# Reading a minibinder interface with a VapC toxin

The target is a type II toxin-antitoxin system VapC family toxin from Spirochaetales.

Target sequence: MEYLIDTHILLWTIMDSYKLSKKAQQVLEDERNTIFVSPISFWEIAIKHQNKKLDLGKVNILHIPHIAKEYDFTILNPEPYDYLTIGQIPQKENHHDPFDRMLIQQAIRNNLVLISKDEKFSQYEENGLQLLWE

Starting minibinder: SNPPAPQERVQAAMSPADKKKHRRAPLIYALYRNLAEALARGDEEQRPIVEGFDRAALEALLAEIGLTVDDMERLYQTMVPPQ

Computed backbone of the complex, before any changes:
């Protein structure tokens, strides 16, 4: 099964694993699953860390892509048209986060199940987004 | 001279052949280790999970490729250094 993790799932896996659901942990631990992480999440982390809205504790921000690879996550770059066609998925009234919208785009266009706790993502299931949390 | 760095030793042992379930061993250890760290800092809600962790199952998994839990701890510390 192929999954994409959102930015919170990436960070919780690295340093706050008690926040992961049992189901998310089971999926992440099973090496039969392919776990993708997006550079969009790296960009979100960098912006939020610069703005002091994200505490990485003792984790060096520059190590995060290496940590993801050590955990057998695969970095999935967006294709150029993923960026340009973002508007083909209608923006929902109470969801404006451009990082989230790009992750949703990648998940839909690549037929990936997005692992996320964020309830706002359920609005995109009508556009083809598949979600896992429980 | 010095032995190979922990991440190099783990990477060499986890070459692609038939090591499929071993590739997530660093993650499995890291998830447990983060919970143990939270418990050490006073988060008592994690105690049942930490105490229920099947360390023996992880040790058996690692032994199949010549690795130990100590190898996993050394690798973990390269990613989340102690203060």
């Amino acid at each position: 099964m192929e999954y994409l993790i959102d930015t919170h799932i990436l960070l919780w896996t690295i340093m706050d694993s008690y926040k992961l659901s049992k189901k998310a942990q089971q999926v992440l631990e099973d090496e039969r699953n392919t776990i993708f992480v997006s550079p969009i999440s790296f960009w979100e982390i960098a912006i939020k860390h610069q703005n002091k809205k994200l505490d990485l504790g003792k984790v060096n921000i520059l190590h995060i892509p290496h940590i993801a690879k050590e955990y057998d996550f695969t970095i999935l770059n967006p294709e150029p048209y993923d960026y340009l066609t973002i508007g083909q998925i209608p923006q929902k009234e109470n969801h404006h986060d451009p990082f989230d919208r790009m992750l949703i785009q990648q998940a839909i266009r690549n037929n990936l199940v997005l692992i996320s706790k964020d309830e706002k993502f359920s609005q995109y299931e009508e556009n083809g987004l598949q979600l896992l949390w429980e | 001279s010095n032995p190979p760095a922990p991440q190099e030793r783990v990477q060499a042992a986890m070459s692609p052949a038939d090591k499929k379930k071993h590739r997530r061993a660093p993650l499995i250890y890291a998830l447990y280790r983060n919970l143990a760290e939270a418990l050490a800092r006073g988060d008592e809600e994690q105690r049942p999970i930490v105490e229920g962790f099947d360390r023996a199952a992880l040790e058996a998994l690692l032994a199949e490729i010549g690795l130990t839990v100590d190898d996993m701890e050394r690798l973990y510390q390269t990613m989340v250094p102690p203060q």

All structures and binding effects here, however plausible, are computed predictions rather than measurements.

## Helix 2 and the flanking regions

Trial 1 makes four binder edits, R24->Y, I28->K, E37->D and Q46->F, and the modelled interaction gets far weaker. In the starting design, R24 on helix 2 forms a salt bridge with target D72 and hydrogen bonds to the target backbone at L28, D30 and N33. Tyrosine cannot reproduce that network, a plausible cause, but the variant cannot be placed reliably and no edit is tested alone. The starting design remains the reference, meaning the best design so far.

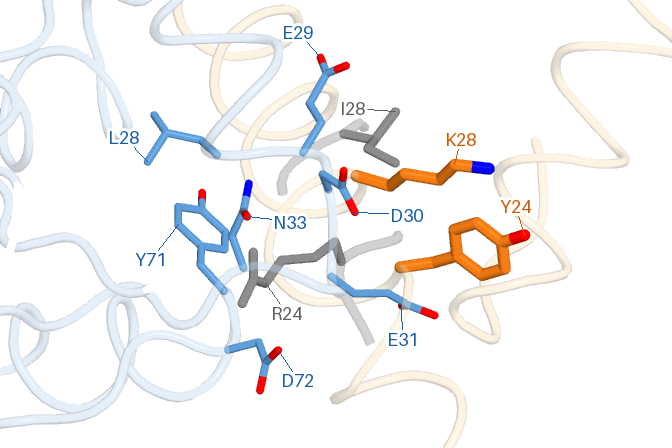
R24->Y and I28->K laid onto the earlier pose, with old side chains gray, new ones orange, and target residues including L28, D30, N33 and D72 blue. Throughout, dashed lines are the polar contacts of just the one model drawn; some don't hold up in repeat predictions, and the text doesn't count them.

Trial 2, Q83->Y, leaves predicted binding about the same. Either side chain at the binder's last position rests against target K58, so the ring finds no new partner. The edit is not kept.

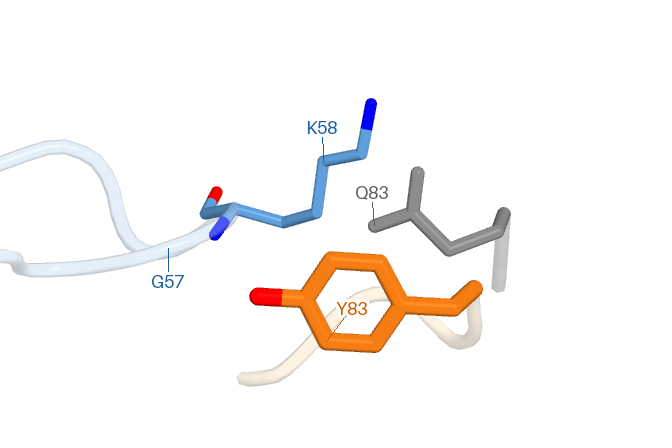
Q83->Y near target G57 and K58, with the old binder laid onto the new pose.

In trial 3, Q11->R on helix 1 is predicted to improve binding and enters the reference. Neither residue touches the target consistently, and binder N34 loses its contact with target M15. Added positive charge might suit the acidic surface around target E70, but the contacts do not explain the gain.

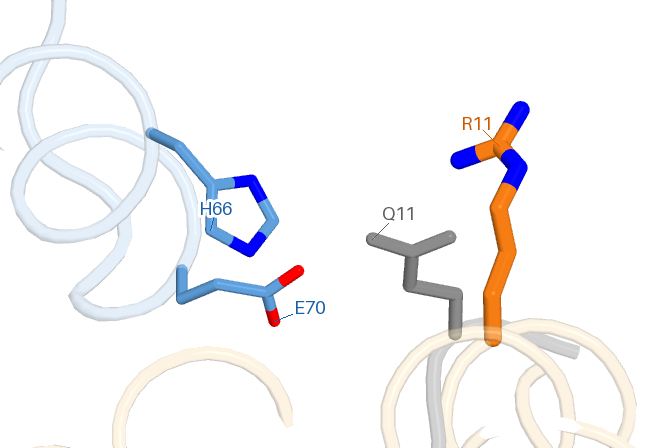
Q11->R with target H66 and E70.

Trial 4 tries A30->T, which is far inferior by the score and is dropped. A30, on helix 2, sits against target Y71. Threonine branches next to the backbone, so it needs more room and suits a helix less well. Crowding is a reasonable inference, although there is no trustworthy pose to check it against.

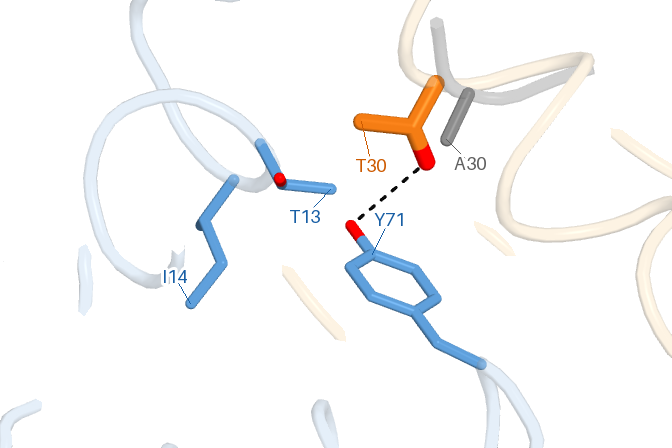
A30->T with target T13, I14 and Y71.

## Around target E70, Y71 and Y18

With P26->L in trial 5, the modelled interaction gets stronger. Proline only grazes target E70 and Y71, whereas leucine lies against both; it also restores a backbone NH to helix 2. The binder shifts, and its R11 now reaches the target's K69 backbone and forms a salt bridge with target D72, while binder R24 gives up two backbone hydrogen bonds. Both the local fit and the repositioning may contribute. L26 is carried forward.

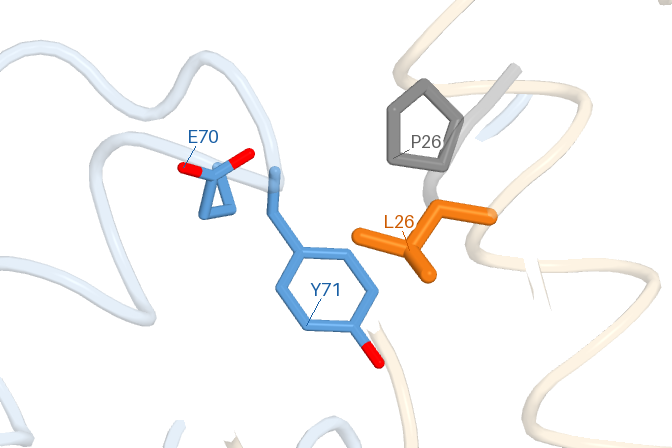
P26->L beside target E70 and Y71.

Trial 6 pairs Q7->F with L35->A and is superior by the score. On helix 1, F7 meets target E70, where glutamine had no lasting contact. On helix 2, the smaller A35 largely withdraws from target Y18, while binder N34 and A38 settle against that ring. Trimming one side chain may let its neighbours approach, though the two edits' effects cannot be separated. Both join the reference.

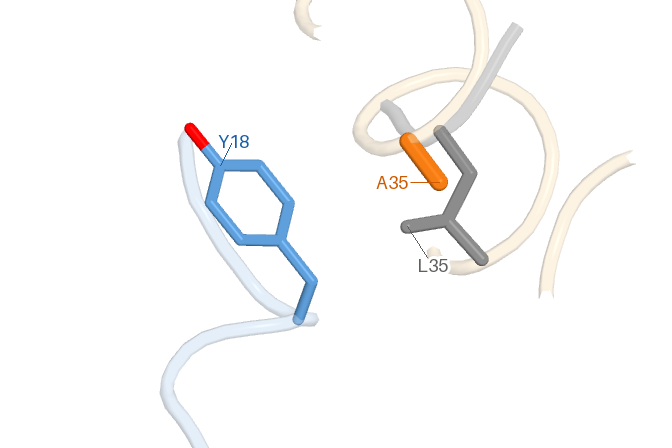
L35->A beside target Y18.

H22->Y, in trial 7, is predicted to impair binding. The histidine on helix 2 hydrogen bonds to the backbone of target E70. Tyrosine still touches and hydrogen bonds to E70, but no longer through that backbone, and binder K21 and R24 lose their packing against target E31. The larger ring may unsettle this end of the helix. The reference keeps H22.

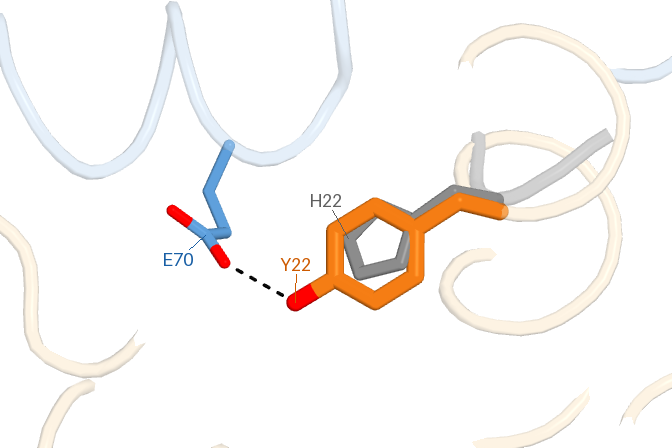
H22->Y beside target E70.

Trial 8 combines S1->D, R11->S, L31->A and R41->E, and the modelled interaction gets weaker. Position 1 loses a hydrogen bond to target H63. S11 bonds to target E70 but lacks arginine's packing against target K69 and E70, and A31 has only a backbone hydrogen bond to target S17 where leucine covered S17 and Y18. New hydrogen bonds may not repay the lost packing, but no single edit can be blamed. None is kept.

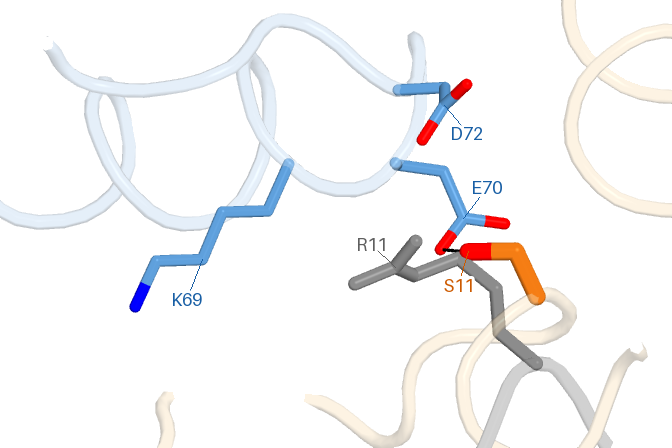
R11->S with target K69, E70 and D72.

## The middle of helix 2

Trial 9 brings E8->A, L27->I, I28->V and A35->L, a set that is inferior by the score and is discarded. I27 keeps leucine's target partners, L28, E29 and Y71, though its different branching could fit them less well. L35 regains target Y18 while binder N34 loses target M15 and Y18. That partly reverses trial 6 and suggests, without isolating it, a preference for a small residue at 35.

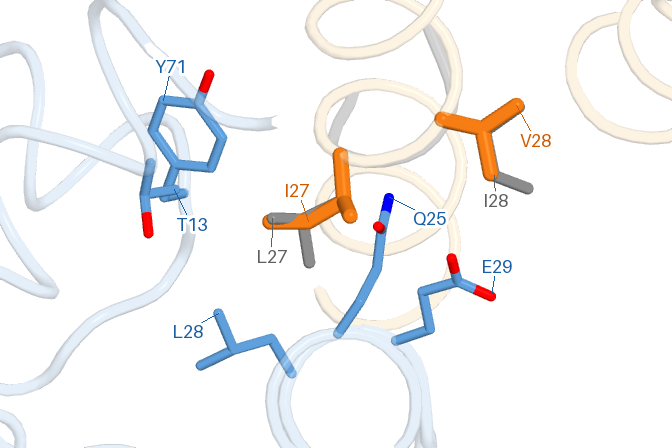
L27->I and I28->V with target Q25, L28, E29 and Y71.

In trial 10, L27->Q and Q46->K are predicted to impair binding severely. The polar Q27 leaves the site formed by target L28, E29 and Y71 for target S17 and Q25, and position 46 on helix 3 lets go of target Y18. The binder moves, breaking the salt bridge from its K21 to target E31. Loss of a hydrophobic anchor at 27 is a likely reason, although K46 may contribute. The reference stands.

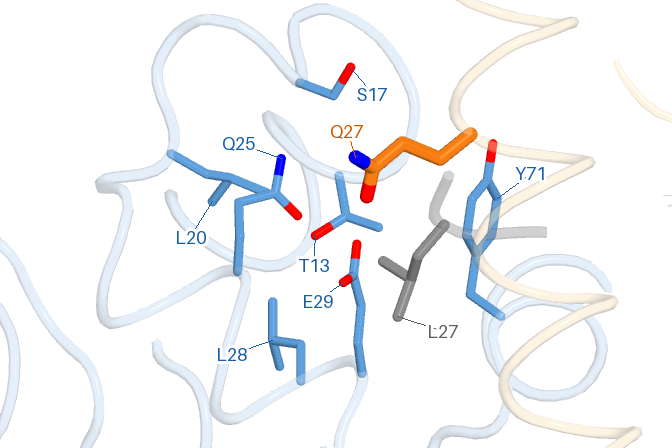
L27->Q among target S17, Q25, L28, E29 and Y71.

## The target surface from K58 to Y71

Trial 11, E8->K, is about level with the reference by the score and is not adopted. Glutamate only brushes target H66, and lysine has no stable partner. Binder F7 picks up contacts with target H63 and I67, a reminder that additional contacts need not mean stronger predicted binding.

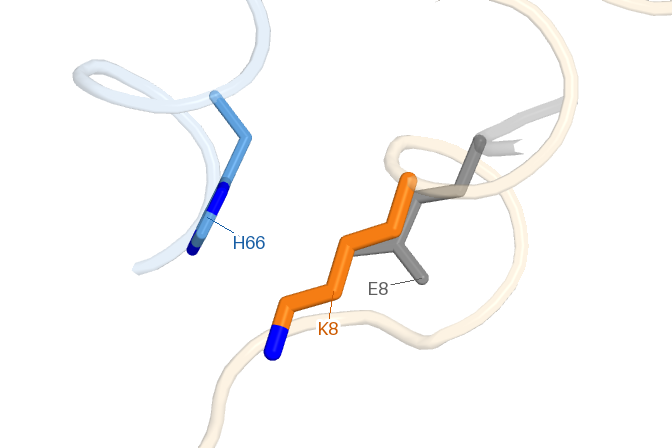
E8->K near target H66.

Trial 12 introduces P4->F, H22->R, A30->G and M79->I, and the modelled interaction gets stronger. Where proline had no regular contact, F4 on helix 1 spreads across target H63, H66, I67 and E70, a surface suited to a broad ring. R22 preserves the hydrogen bond to the target's E70 backbone and adds a salt bridge to its side chain. G30 just skims target S17, and I79 on helix 5 keeps target I67 while giving up E70 and Y71. F4 and R22 offer the most visible gains, but the credit belongs to the group, which is carried forward whole.

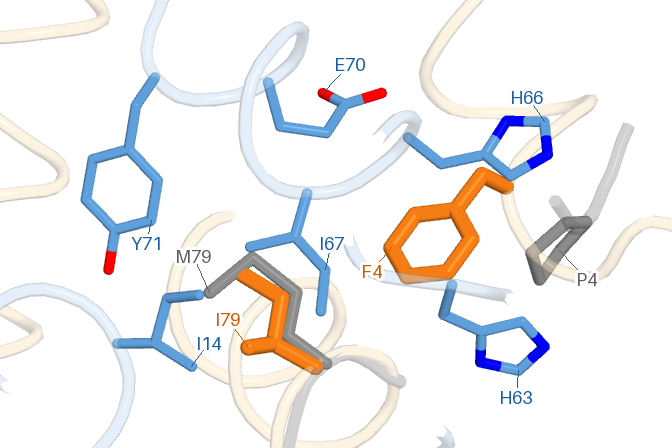
M79->I and P4->F with target H63, H66, I67, E70 and Y71.

F7->Y and P81->D, in trial 13, leave the modelled interaction essentially unchanged. Y7 sits more fully against target E70, and D81 in the binder's tail forms a salt bridge with target K58. Meanwhile, binder R11 and N34 lose hydrogen bonds to the target backbone at K69 and I14. These changes may cancel, and ion pairs exposed to water often add little. Neither edit is retained.

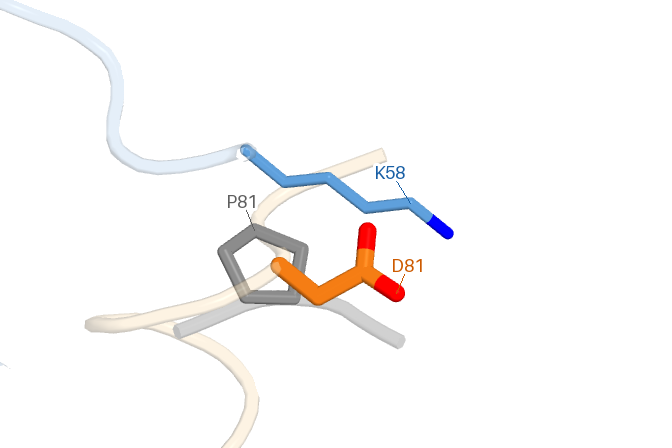
P81->D beside target K58.

## Side chains along helices 1 and 2

Trial 14 tests L31->Y, with no appreciable change in predicted binding. Tyrosine still covers target S17 and Y18, extends to target Q25 and gains a backbone hydrogen bond to S17, but binder R41 loses its hydrogen bond to target Y18. The site seems to accept a larger residue without rewarding it, and L31 stays.

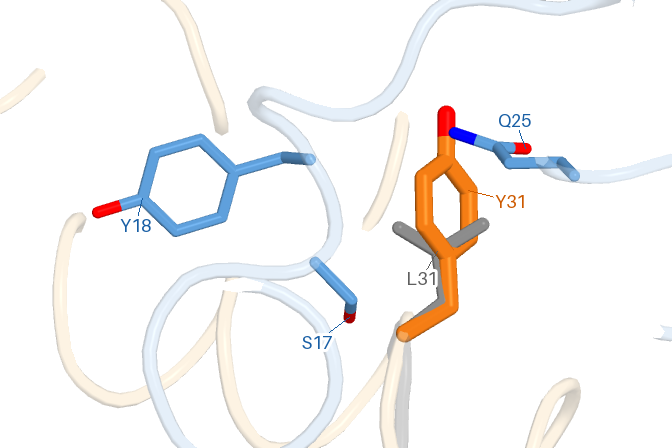
L31->Y with target S17, Y18 and Q25.

In trial 15, F4->L scores about the same as the reference. Leucine holds target H66 and I67 but not H63 or E70, and binder N2 gains a hydrogen bond to target H66. A smaller hydrophobic group may suffice, or N2 may compensate. The reference keeps F4.

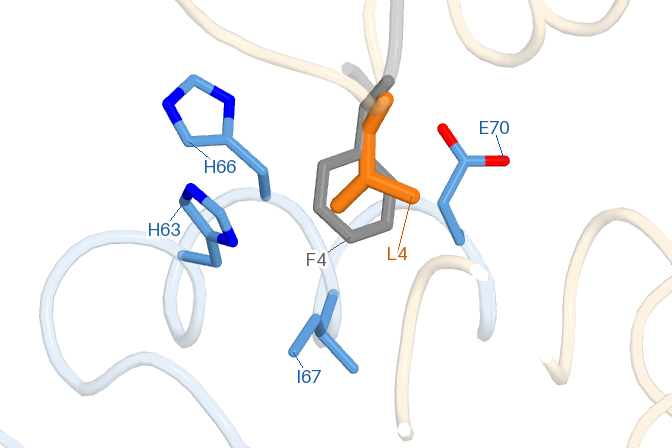
F4->L with target H63, H66, I67 and E70.

Trial 16 makes L26->V, L31->S, R41->G and D43->V, which together are predicted to impair binding. V26 reaches target Y71 but not E70, S31 loses target Y18 and scarcely meets S17, and G41 cannot supply arginine's hydrogen bond to Y18. Shorter side chains seem to thin the interface along helix 2, though each edit's share is unknown. The set is dropped.

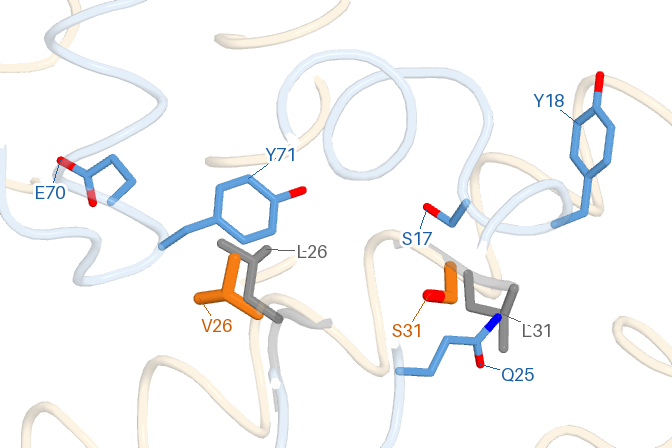
L26->V and L31->S with target S17, Y18, Q25, E70 and Y71.

## The whole interface

The best design overall is that of trial 12, far superior to the start by the score and with a confidently predicted interface. It carries P4->F, Q7->F, Q11->R, H22->R, P26->L, A30->G, L35->A and M79->I.

Final sequence: SNPFAPFERVRAAMSPADKKKRRRALLIYGLYRNAAEALARGDEEQRPIVEGFDRAALEALLAEIGLTVDDMERLYQTIVPPQ

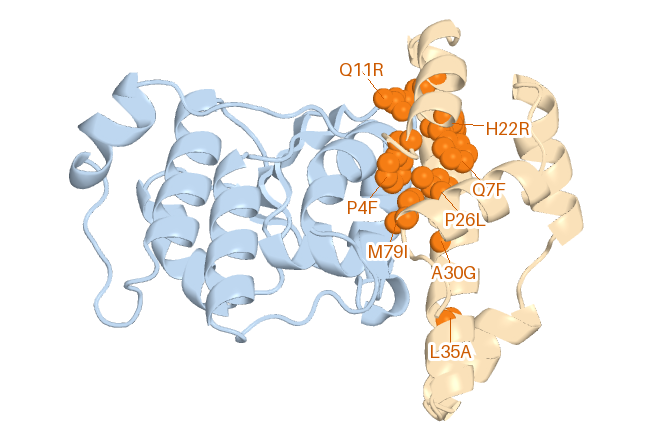
The final complex, with the target pale blue, the binder pale orange and side chains that differ from the start as orange spheres.

The predictions favor a binder whose helix 2 presents basic residues at positions 20 to 24 to the target's acidic E31, E70 and D72. In the final pose, binder R23 makes the backbone hydrogen bonds that R24 made at the start. Further along, they favor leucines at 26 and 27 against target Y71, leucine or tyrosine at 31, and probably a small residue at 35, with binder N34, A38, R41 and Q46 gathered around target Y18. On helix 1, they favor arginine at 11 near target K69 and E70, and phenylalanine or leucine at 4 against target H66 and I67. The edits tried in the C-terminal tail bring no evident gain.

Among single edits, the predictions argue against tyrosine at 22 and especially threonine at 30, where alanine or glycine is accommodated. With less certainty, because the edits come in groups, they also argue against replacing R24, making position 27 polar, or shortening the side chains at 11, 26 and 31.